Substitutions in a nanobody against UlaG from Methanococcus maripaludis

The target is the L-ascorbate metabolism protein UlaG from Methanococcus maripaludis, a member of the beta-lactamase superfamily. The site spans several loops and two helical stretches, and the binder is a 122-residue nanobody. All structures and binding effects here are computed, and it would take experiments to confirm them.

Target sequence: MKIQLVRHATILLTIEDKIILVDPMLSPKGEMSPVLGVKNQNNNPLSELPFEINLDKIDAVLLTHTHRDHFDDFAVKLLPKNTLIICQPEDLNKLTDLGFKNVNPVQNRGKFLGFEFIKTPAKHGTGEIGEKMAPVSGFVIMPSCKKSIYISGDTIWFEELKNVLNEHKPDISVVFSGAAKFSEGDPITMTKEDIYKFCSFLNDGNVIFTHMDSWNHCNLSRNELKEFLEENNLSNRVYVPDNGEIIIL

Starting nanobody: EVQLVESGGGVVQPGRSLRLSCAASGFILGLEVMHWVRQAPGKGLEWIGNIWLLGGLDYNPSLKSLVTISRDDSTNTLYLQMNSLRAEDTAIYYCARTKHGGTTDPEYFDYWGKGTLVTVSS

Predicted complex (target, then binder):
């Protein structure tokens, strides 16, 4: 299984000759206005795409949700309209209204490309901010003959996540981090403290952290996370990739 | 005190454009999911579209080609640009907010403006 970080939460997965593009945010650097009220006011995304993705060779797109840092106007413009899209049920109407012709919501589980896709709960922050950011989802992908992979979506650590990890015991986890935050409220994606809890609870398999250094509201950098993992003896089996980095597991 | 005040309505000829404003006070517009809704005479509420915290936009597909929603965070003001107006666009136009990001059902909106009347007439 090949996992390649493109940028932020945009990932290329290669499983049994199938190529899955997760959460495509395809805009050039600086195309989108910053999140207001935080110290960094540079335009998003903060970095260029590390390479040109051949969108005609993608077998499916997996969308955890359609916030602008996970599915942007460039993705809408550039993706072929017959692309197989796997998404949460709440996104069906938006995607079909945007002209996509092969939109496949997953209520609980579905089968695509010969793999099982299982929708998992995600909590995109607490209180009123969390309610406004919903709905969001994670996914478990289960190939018939290969390791399972968990894609967290935009979530904090929360009680139902324990149930996801106990039930599925994923061999590989891609966890969206960055401790993203607005001017008010608590973080809306995993913090260092959440990551510590995640790695302590799921103590087997490989973990890959993404969703950092690419949007101005993300307060946890890759370098900070690497230092934290080393300081807490969690750097084994854990990856904090740079943009464009390929991880083979 | 939370307030939403719509303005910019009035009588306009068919084929013209109009921009409505919604001035918000008592909260930060950019931290809310904000909606435009209209009610034509003798009809129910019709959802027009919304703008999300990160600036994402969703539209009623029947109105998507005719309207544009925008937000000016420095003035805490929401806008609705309407183009190529038709007699059937005659309605009271409301801005509203909700605590529930996934809904377009106006029954879940917790604060509403008083509305501004748009009359499209020769």
């Amino acid at each position: 299984m090949k996992i390649q970080l493109v940028r932020h939460a945009t990932i290329l997965l290669t499983i049994e000759d199938k190529i899955i593009l997760v959460d495509p945010m395809l805009s050039p650097k600086g195309e989108m206005s910053p999140v207001l009220g935080v110290k960094n006011q540079n335009n998003n995304p903060l970095s260029e795409l590390p390479f040109e993705i051949n969108l005609d060779k993608i077998d499916a797109v997996l969308l955890t949700h359609t916030h602008r840092d996970h599915f942007d106007d460039f993705a809408v413009k550039l993706l072929p309209k017959n692309t197989l899209i796997i998404c949460q049920p709440e996104d069906l109407n938006k995607l079909t209204d945007l002209g996509f012709k092969n939109v496949n919501p997953v209520q609980n589980r579905g089968k695509f490309l010969g793999f099982e896709f299982i929708k998992t709960p995600a909590k995109h922050g607490t209180g009123e901010i969390g309610e406004k950011m919903a709905p969001v989802s994670g996914f478990v992908i289960m190939p018939s003959c290969k390791k399972s992979i968990y894609i967290s979506g935009d979530t904090i650590w929360f009680e139902e996540l324990k149930n996801v990890l106990n039930e599925h015991k994923p061999d590989i986890s891609v966890v969206f981090s960055g401790a993203a935050k607005f001017s008010e409220g608590d973080p809306i994606t995993m913090t260092k403290e959440d990551i510590y809890k995640f790695c302590s609870f799921l103590n087997d398999g490989n973990v890959i952290f993404t969703h950092m250094d690419s949007w101005n509201h993300c307060n946890l950098s890759r370098n900070e996370l690497k230092e934290f993992l080393e300081e807490n003896n969690l750097s084994n089996r854990v990856y904090v990739p740079d943009n464009g980095e390929i991880i083979i597991l | 005190e939370v307030q939403l005040v719509e303005s910019g309505g009035g009588v306009v000829q068919p084929g013209r454009s109009l921009r409505l404003s919604c001035a918000a006070s008592g909260f930060i517009l950019g931290l809310e999911v904000m909606h435009w809704v209209r009610q034509a005479p003798g009809k129910g509420l019709e959802w027009i579209g919304n703008i999300w915290l990160l600036g994402g936009l969703d539209y009623n597909p029947s109105l998507k080609s005719l309207v544009t929603i925008s937000r000016d965070d420095s003035t805490n003001t929401l806008y609705l640009q309407m183009n190529s107006l038709r007699a059937e666009d005659t309605a009271i136009y409301y801005c509203a907010r909700t605590k529930h990001g996934g809904t377009t059902d106006p029954e879940y909106f917790d604060y509403w403006g008083k509305g501004t009347l748009v009359t499209v007439s020769s």

Numbering runs sequentially along each chain, without an antibody scheme. The target's loops present Leu36, His67, Arg68, Asp69, Phe182 and Glu184, while its helices present Lys94 and Asp97 in one stretch and Glu128, Ile129, Glu131, Lys132 and Met133 in the other. Each variant is made from, and compared with, the best design so far.

If the starting binder is edited by changing Gly56 to Asn in CDR2, it is predicted to bind less strongly. The glycine only grazes target Arg68, and with asparagine the complex cannot be modelled confidently, so the cause is unclear. Gly56 stays.

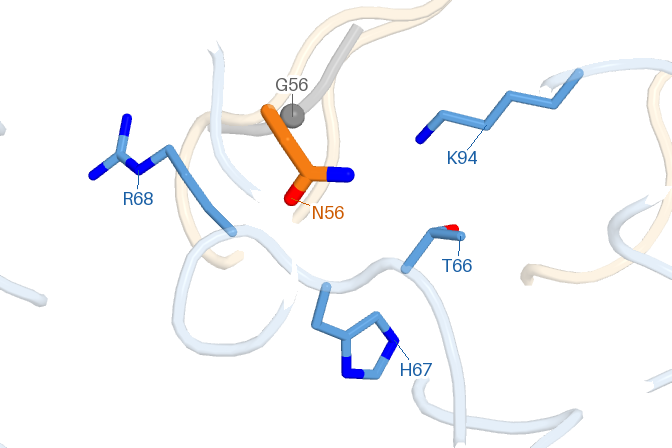
Gly56 to Asn beside target Thr66, His67, Arg68 and Lys94, with the old residue in gray, the new side chain in orange and target residues in blue. Only one of the repeated predictions is pictured each time, with dashes for its possible hydrogen bonds; some don't hold up in repeat predictions, and the text doesn't count them.

If Gly55 to Ser and Asp58 to Trp go ahead together in CDR2, the starting design is expected to remain the better binder by far. Gly55 lightly touches target Arg68, and Asp58 forms a salt bridge with target Lys94. Tryptophan cannot supply that charge, but the variant has no reliable pose, and neither substitution can be blamed alone.

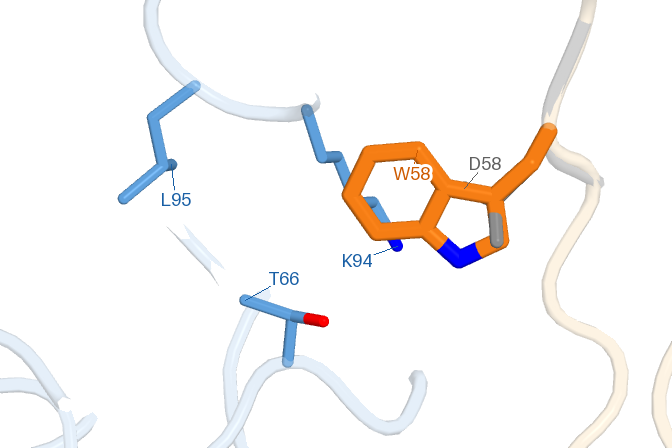
Asp58 to Trp, with the variant laid onto the earlier design's pose, near target Thr66, Lys94 and Leu95.

The next change is Asp58 to Gln alone, and the predicted hold on the target is far looser. Glutamine is longer and neutral, so it gives up the salt bridge to target Lys94. That may matter in this particular design, though without a trustworthy model of the complex I cannot separate charge from shape.

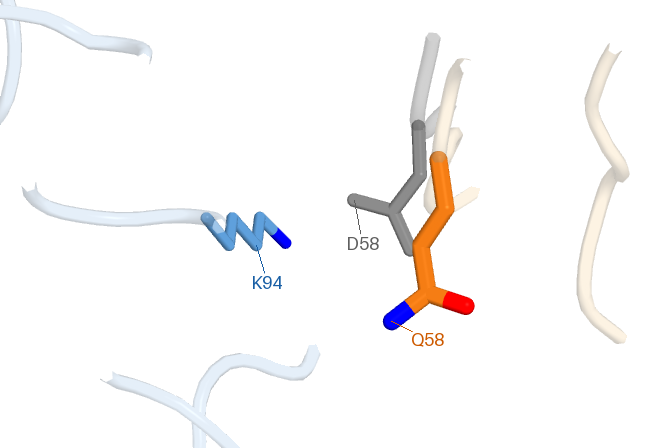
Asp58 to Gln beside target Lys94.

In the computational screen, Leu54 to Asp in CDR2 is predicted to strengthen binding greatly. Leucine rests against target His67, Phe182 and Trp215. Aspartate keeps the Phe182 contact and a backbone hydrogen bond to target Arg68, while binder Trp52 picks up target Met133. A small acidic side chain may suit the neighborhood of Arg68, but it also sits near the like charge of target Asp69, so the contacts do not fully explain the gain. Asp54 is carried forward.

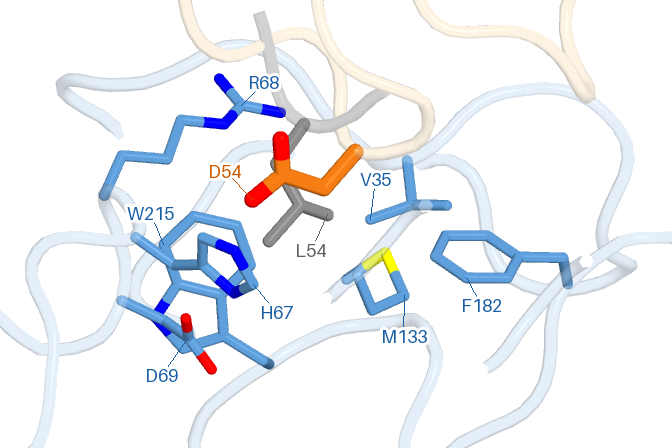
Leu54 to Asp among target Val35, His67, Arg68, Asp69, Met133, Phe182 and Trp215.

The way I read the prediction, Gly55 to Arg is a large loss for binding. This CDR2 glycine just brushes target Arg68, and the variant finds no convincing placement. A long, positive side chain could crowd or repel that arginine, or the loop may need glycine's backbone freedom.

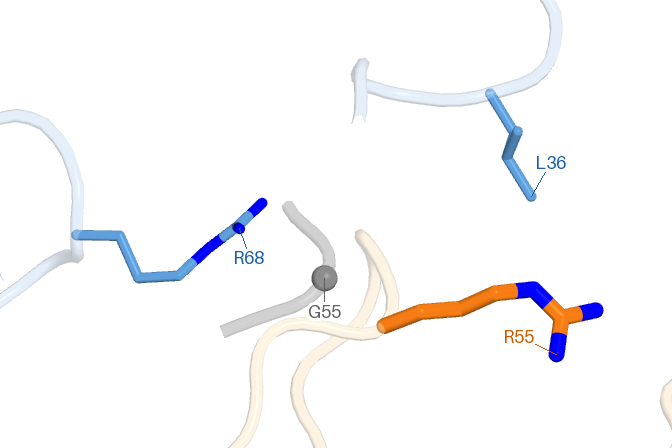
Gly55 to Arg near target Leu36 and Arg68.

With Lys99 to Glu in CDR3, the binder is expected to bind far less strongly. The lysine sits at the edge of contact with target Glu128, Glu131 and Lys132. Reversing its charge near two glutamates plausibly causes repulsion, although there is no dependable structure of the variant to check.

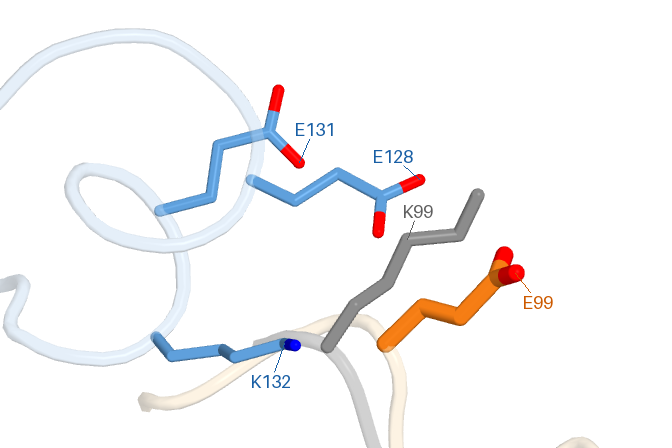
Lys99 to Glu, with the variant laid onto the earlier design's pose, near target Glu128, Glu131 and Lys132.

If Leu31 to Ala goes ahead in CDR1, the best design so far stays well ahead in predicted binding. Leucine lies against target Phe182 and Glu184 and makes a backbone hydrogen bond to target Lys132. The alanine variant cannot be placed with confidence, which suggests that a methyl group is too small to replace leucine's packing against the aromatic ring.

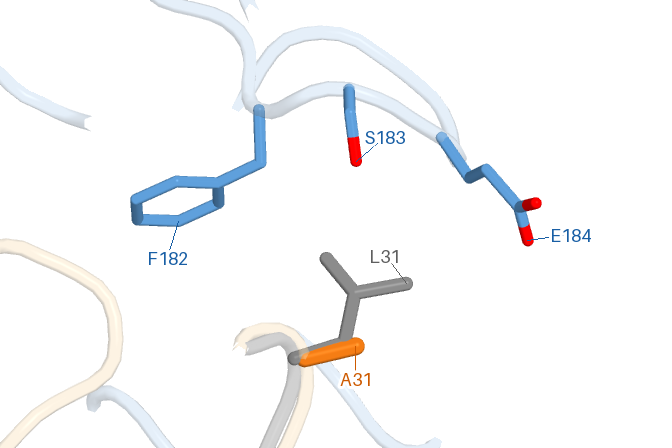
Leu31 to Ala, with the variant laid onto the earlier design's pose, beside target Phe182, Ser183 and Glu184.

Now take Glu32 to Tyr in CDR1 together with Gly55 to Ala in CDR2: the computed hold is much looser. Glu32 forms a salt bridge with target Lys132, which tyrosine cannot reproduce, and alanine adds a methyl group where glycine skims target Arg68. No clear binding pose emerges, and either substitution or both could be responsible.

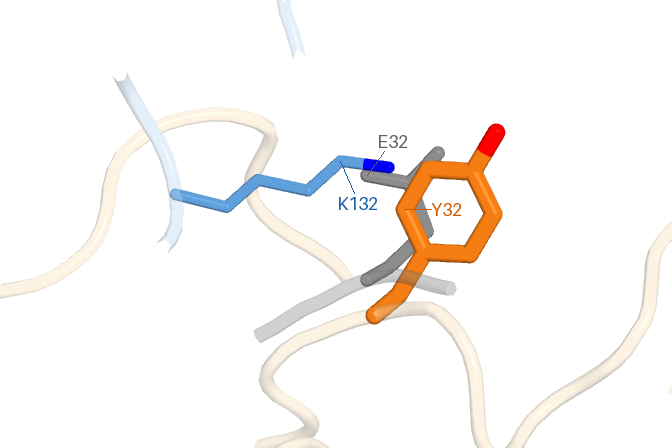
Glu32 to Tyr beside target Lys132.

The screen predicts that Gly56 to Tyr weakens binding sharply. Glycine has only a glancing contact with target Arg68, and the variant's position on the target is uncertain. My inference is that a large aromatic ring is hard to fit at this point in CDR2.

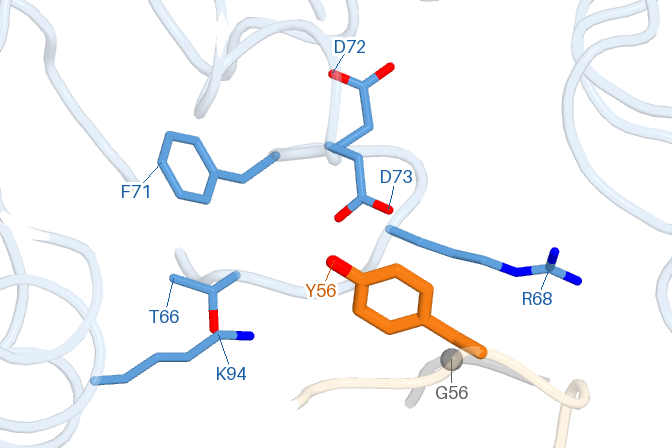
Gly56 to Tyr among target Thr66, Arg68, Phe71, Asp72, Asp73 and Lys94.

As I see it, Gly102 to Val in CDR3 is a large predicted loss. Glycine lies just within reach of target Ala134 and Pro135. With valine the nanobody adopts a different pose, in which the new residue contacts target Phe71 and Leu98 and makes a main-chain hydrogen bond with target Asp73. The branched side chain may not fit the original arrangement, and its new contacts evidently do not compensate.

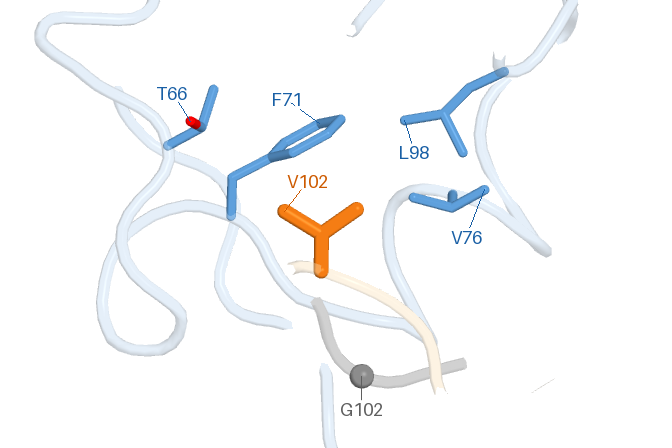
Gly102 to Val, with the old binder laid onto the new pose, near target Thr66, Phe71, Val76 and Leu98.

If CDR2 is edited by changing Leu53 to Ile, the nanobody is predicted to bind far less strongly. Leucine nestles against target Lys132, Met133 and Phe182. Isoleucine keeps Lys132 and Phe182 but loses Met133, and binder Trp52 loses Met133 too. The two side chains are equal in size and both hydrophobic, so shape is the likely issue: isoleucine branches closer to the backbone.

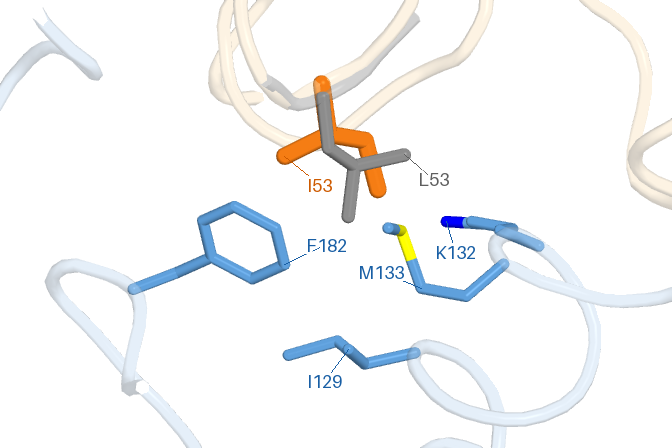
Leu53 to Ile among target Ile129, Lys132, Met133 and Phe182.

If Trp52 to Leu and Gly56 to Thr go ahead together in CDR2, the best design so far is outperformed in predicted binding. Trp52 contacts target His67 and Met133, whereas leucine hardly reaches His67. Thr56, however, lies against His67 and hydrogen bonds to the backbone of target Arg68, which glycine only grazed. Binder Asp54 also gains contacts with His67 and Met133. The loop seems to redistribute its packing, though neither substitution can be credited separately. Both are carried forward with Asp54.

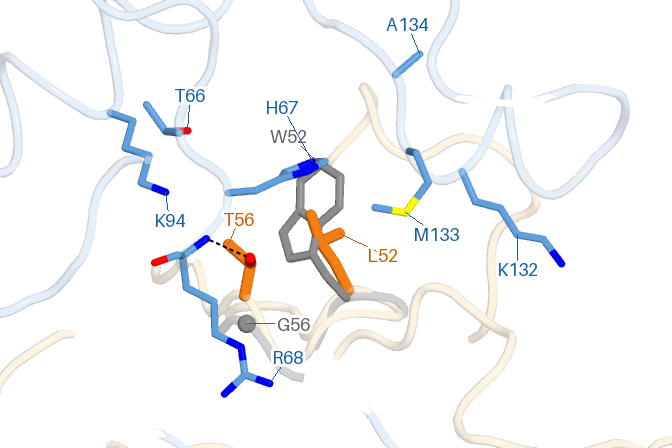
Trp52 to Leu and Gly56 to Thr, with target Thr66, His67, Arg68, Lys94, Lys132, Met133 and Ala134.

Changing Leu53 to Phe makes the modelled hold far looser. Leucine still touches target Lys132, Met133 and Phe182, while the phenylalanine variant yields no credible complex. The rigid ring is probably too bulky or too flat for this spot, which agrees with the sensitivity to shape seen with isoleucine.

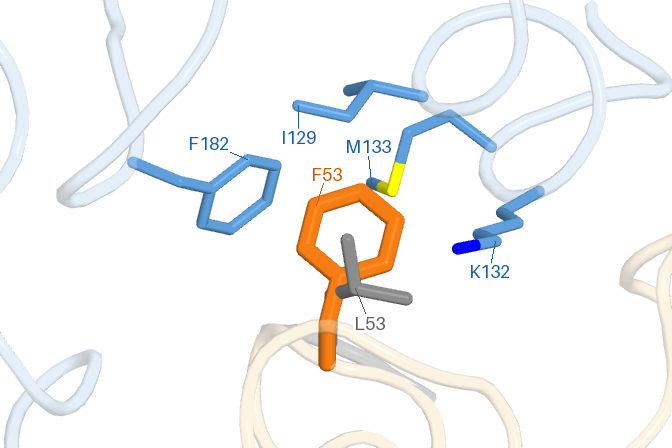
Leu53 to Phe, with the variant laid onto the earlier design's pose, among target Ile129, Lys132, Met133 and Phe182.

In the screen, His100 to Lys in CDR3 is predicted to strengthen binding. Histidine makes marginal contact with target Glu131, and lysine makes equally marginal contact with Glu131 and Lys132. A full positive charge may suit the nearby glutamate, but binder Lys99 also comes close to the like charge of target Lys132, so the contacts offer no clean explanation. Lys100 is carried forward.

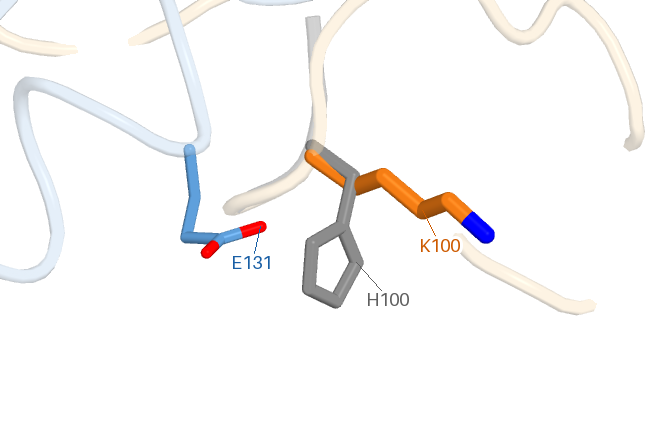
His100 to Lys beside target Glu131.

Asp58 to Trp on its own is, as I read it, roughly a non-event for predicted binding. Tryptophan still rests on target Lys94 but gives up the salt bridge, and binder Asp54 loses its contact with target His67. A broad ring against lysine's hydrocarbon chain may compensate in a way glutamine does not, or this design may depend less on position 58 than the starting one. Asp58 stays.

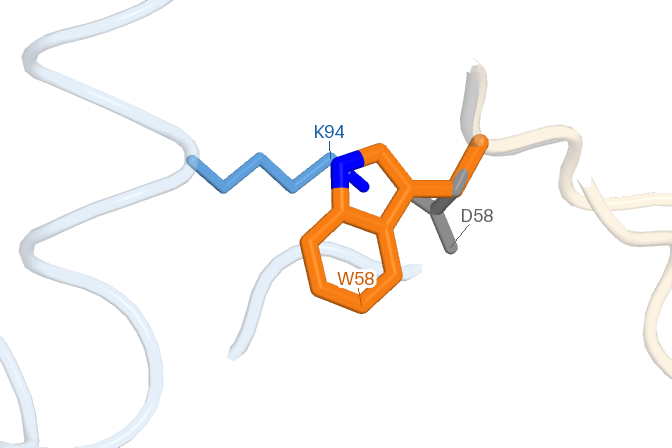
Asp58 to Trp beside target Lys94.

If Leu53 to Phe is made with Lys100 now in place, the binder is expected to bind far less strongly. Leucine here contacts target Ile129 as well as Lys132, Met133 and Phe182, and phenylalanine again leaves the pose unresolved. The same result in two backgrounds supports the idea of a closely fitted leucine.

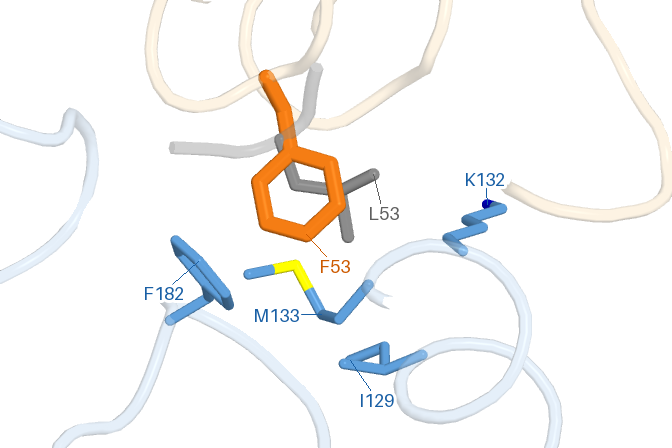
Leu53 to Phe, with this variant overlaid on the earlier design's pose, beside target Ile129, Lys132, Met133 and Phe182.

If Thr56 to Asn goes ahead, the best design so far is predicted to remain the better binder. Asparagine keeps both the contact with target His67 and the hydrogen bond to the backbone of target Arg68. Nearby, binder Leu52 gains a contact with His67 while Asp54 loses one. These shifts hardly account for the drop, but asparagine also falls short of glycine here, so it may fit the loop poorly. Thr56 stays.

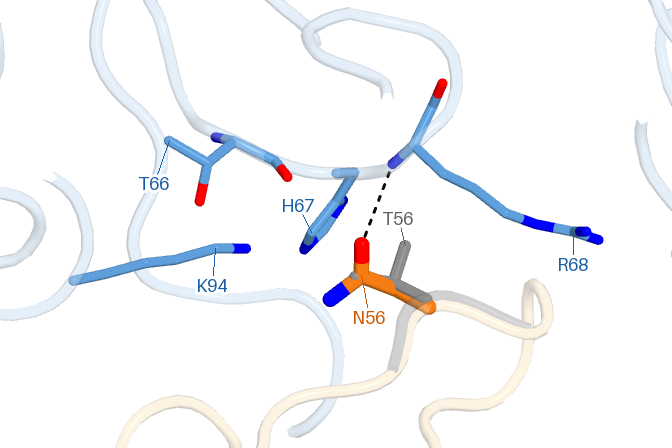
Thr56 to Asn beside target Thr66, His67, Arg68 and Lys94.

The best design overall carries Trp52 to Leu, Leu54 to Asp, Gly56 to Thr and His100 to Lys. It is predicted to bind far better than the start, and its interface is modelled with confidence.

Final sequence: EVQLVESGGGVVQPGRSLRLSCAASGFILGLEVMHWVRQAPGKGLEWIGNILLDGTLDYNPSLKSLVTISRDDSTNTLYLQMNSLRAEDTAIYYCARTKKGGTTDPEYFDYWGKGTLVTVSS

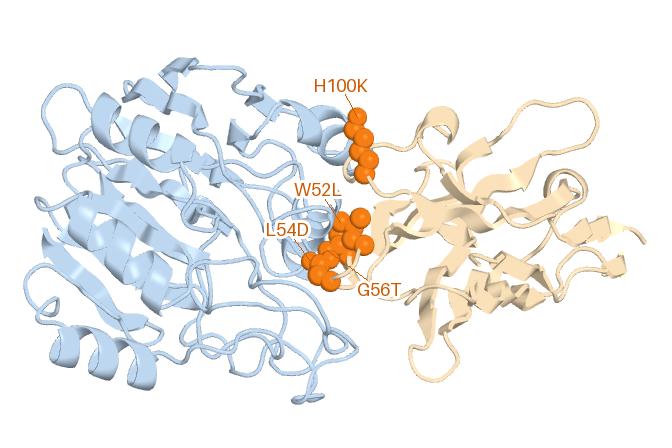
The whole final complex, with the target in pale blue, the binder in pale orange and the side chains that differ from the start as orange spheres.

The predictions favor a binder whose CDR2 carries much of the interface. Position 53 prefers leucine over isoleucine or phenylalanine for the patch formed by target Ile129, Lys132, Met133 and Phe182. Around target His67 and Arg68, the favored residues are compact and polar: Asp54, and Thr56 in combination with Leu52. Position 58 faces target Lys94, where aspartate and tryptophan do about equally well in the final background, while glutamine does badly in the starting one.

In CDR1, the predictions favor hydrophobic Leu31 against target Phe182, and the best design keeps the salt bridge from Glu32 to target Lys132, though Glu32 is never changed alone. In CDR3 they favor lysines at 99 and 100, near target Glu128 and Glu131, while binder Gly101 makes a backbone hydrogen bond to Glu131. They argue against shrinking Leu31 to alanine, putting a negative charge at 99, asparagine or tyrosine at 56, or valine at 102. Gly55 also looks best left alone, since every variant that replaces it fares far worse, although only arginine is tested there by itself.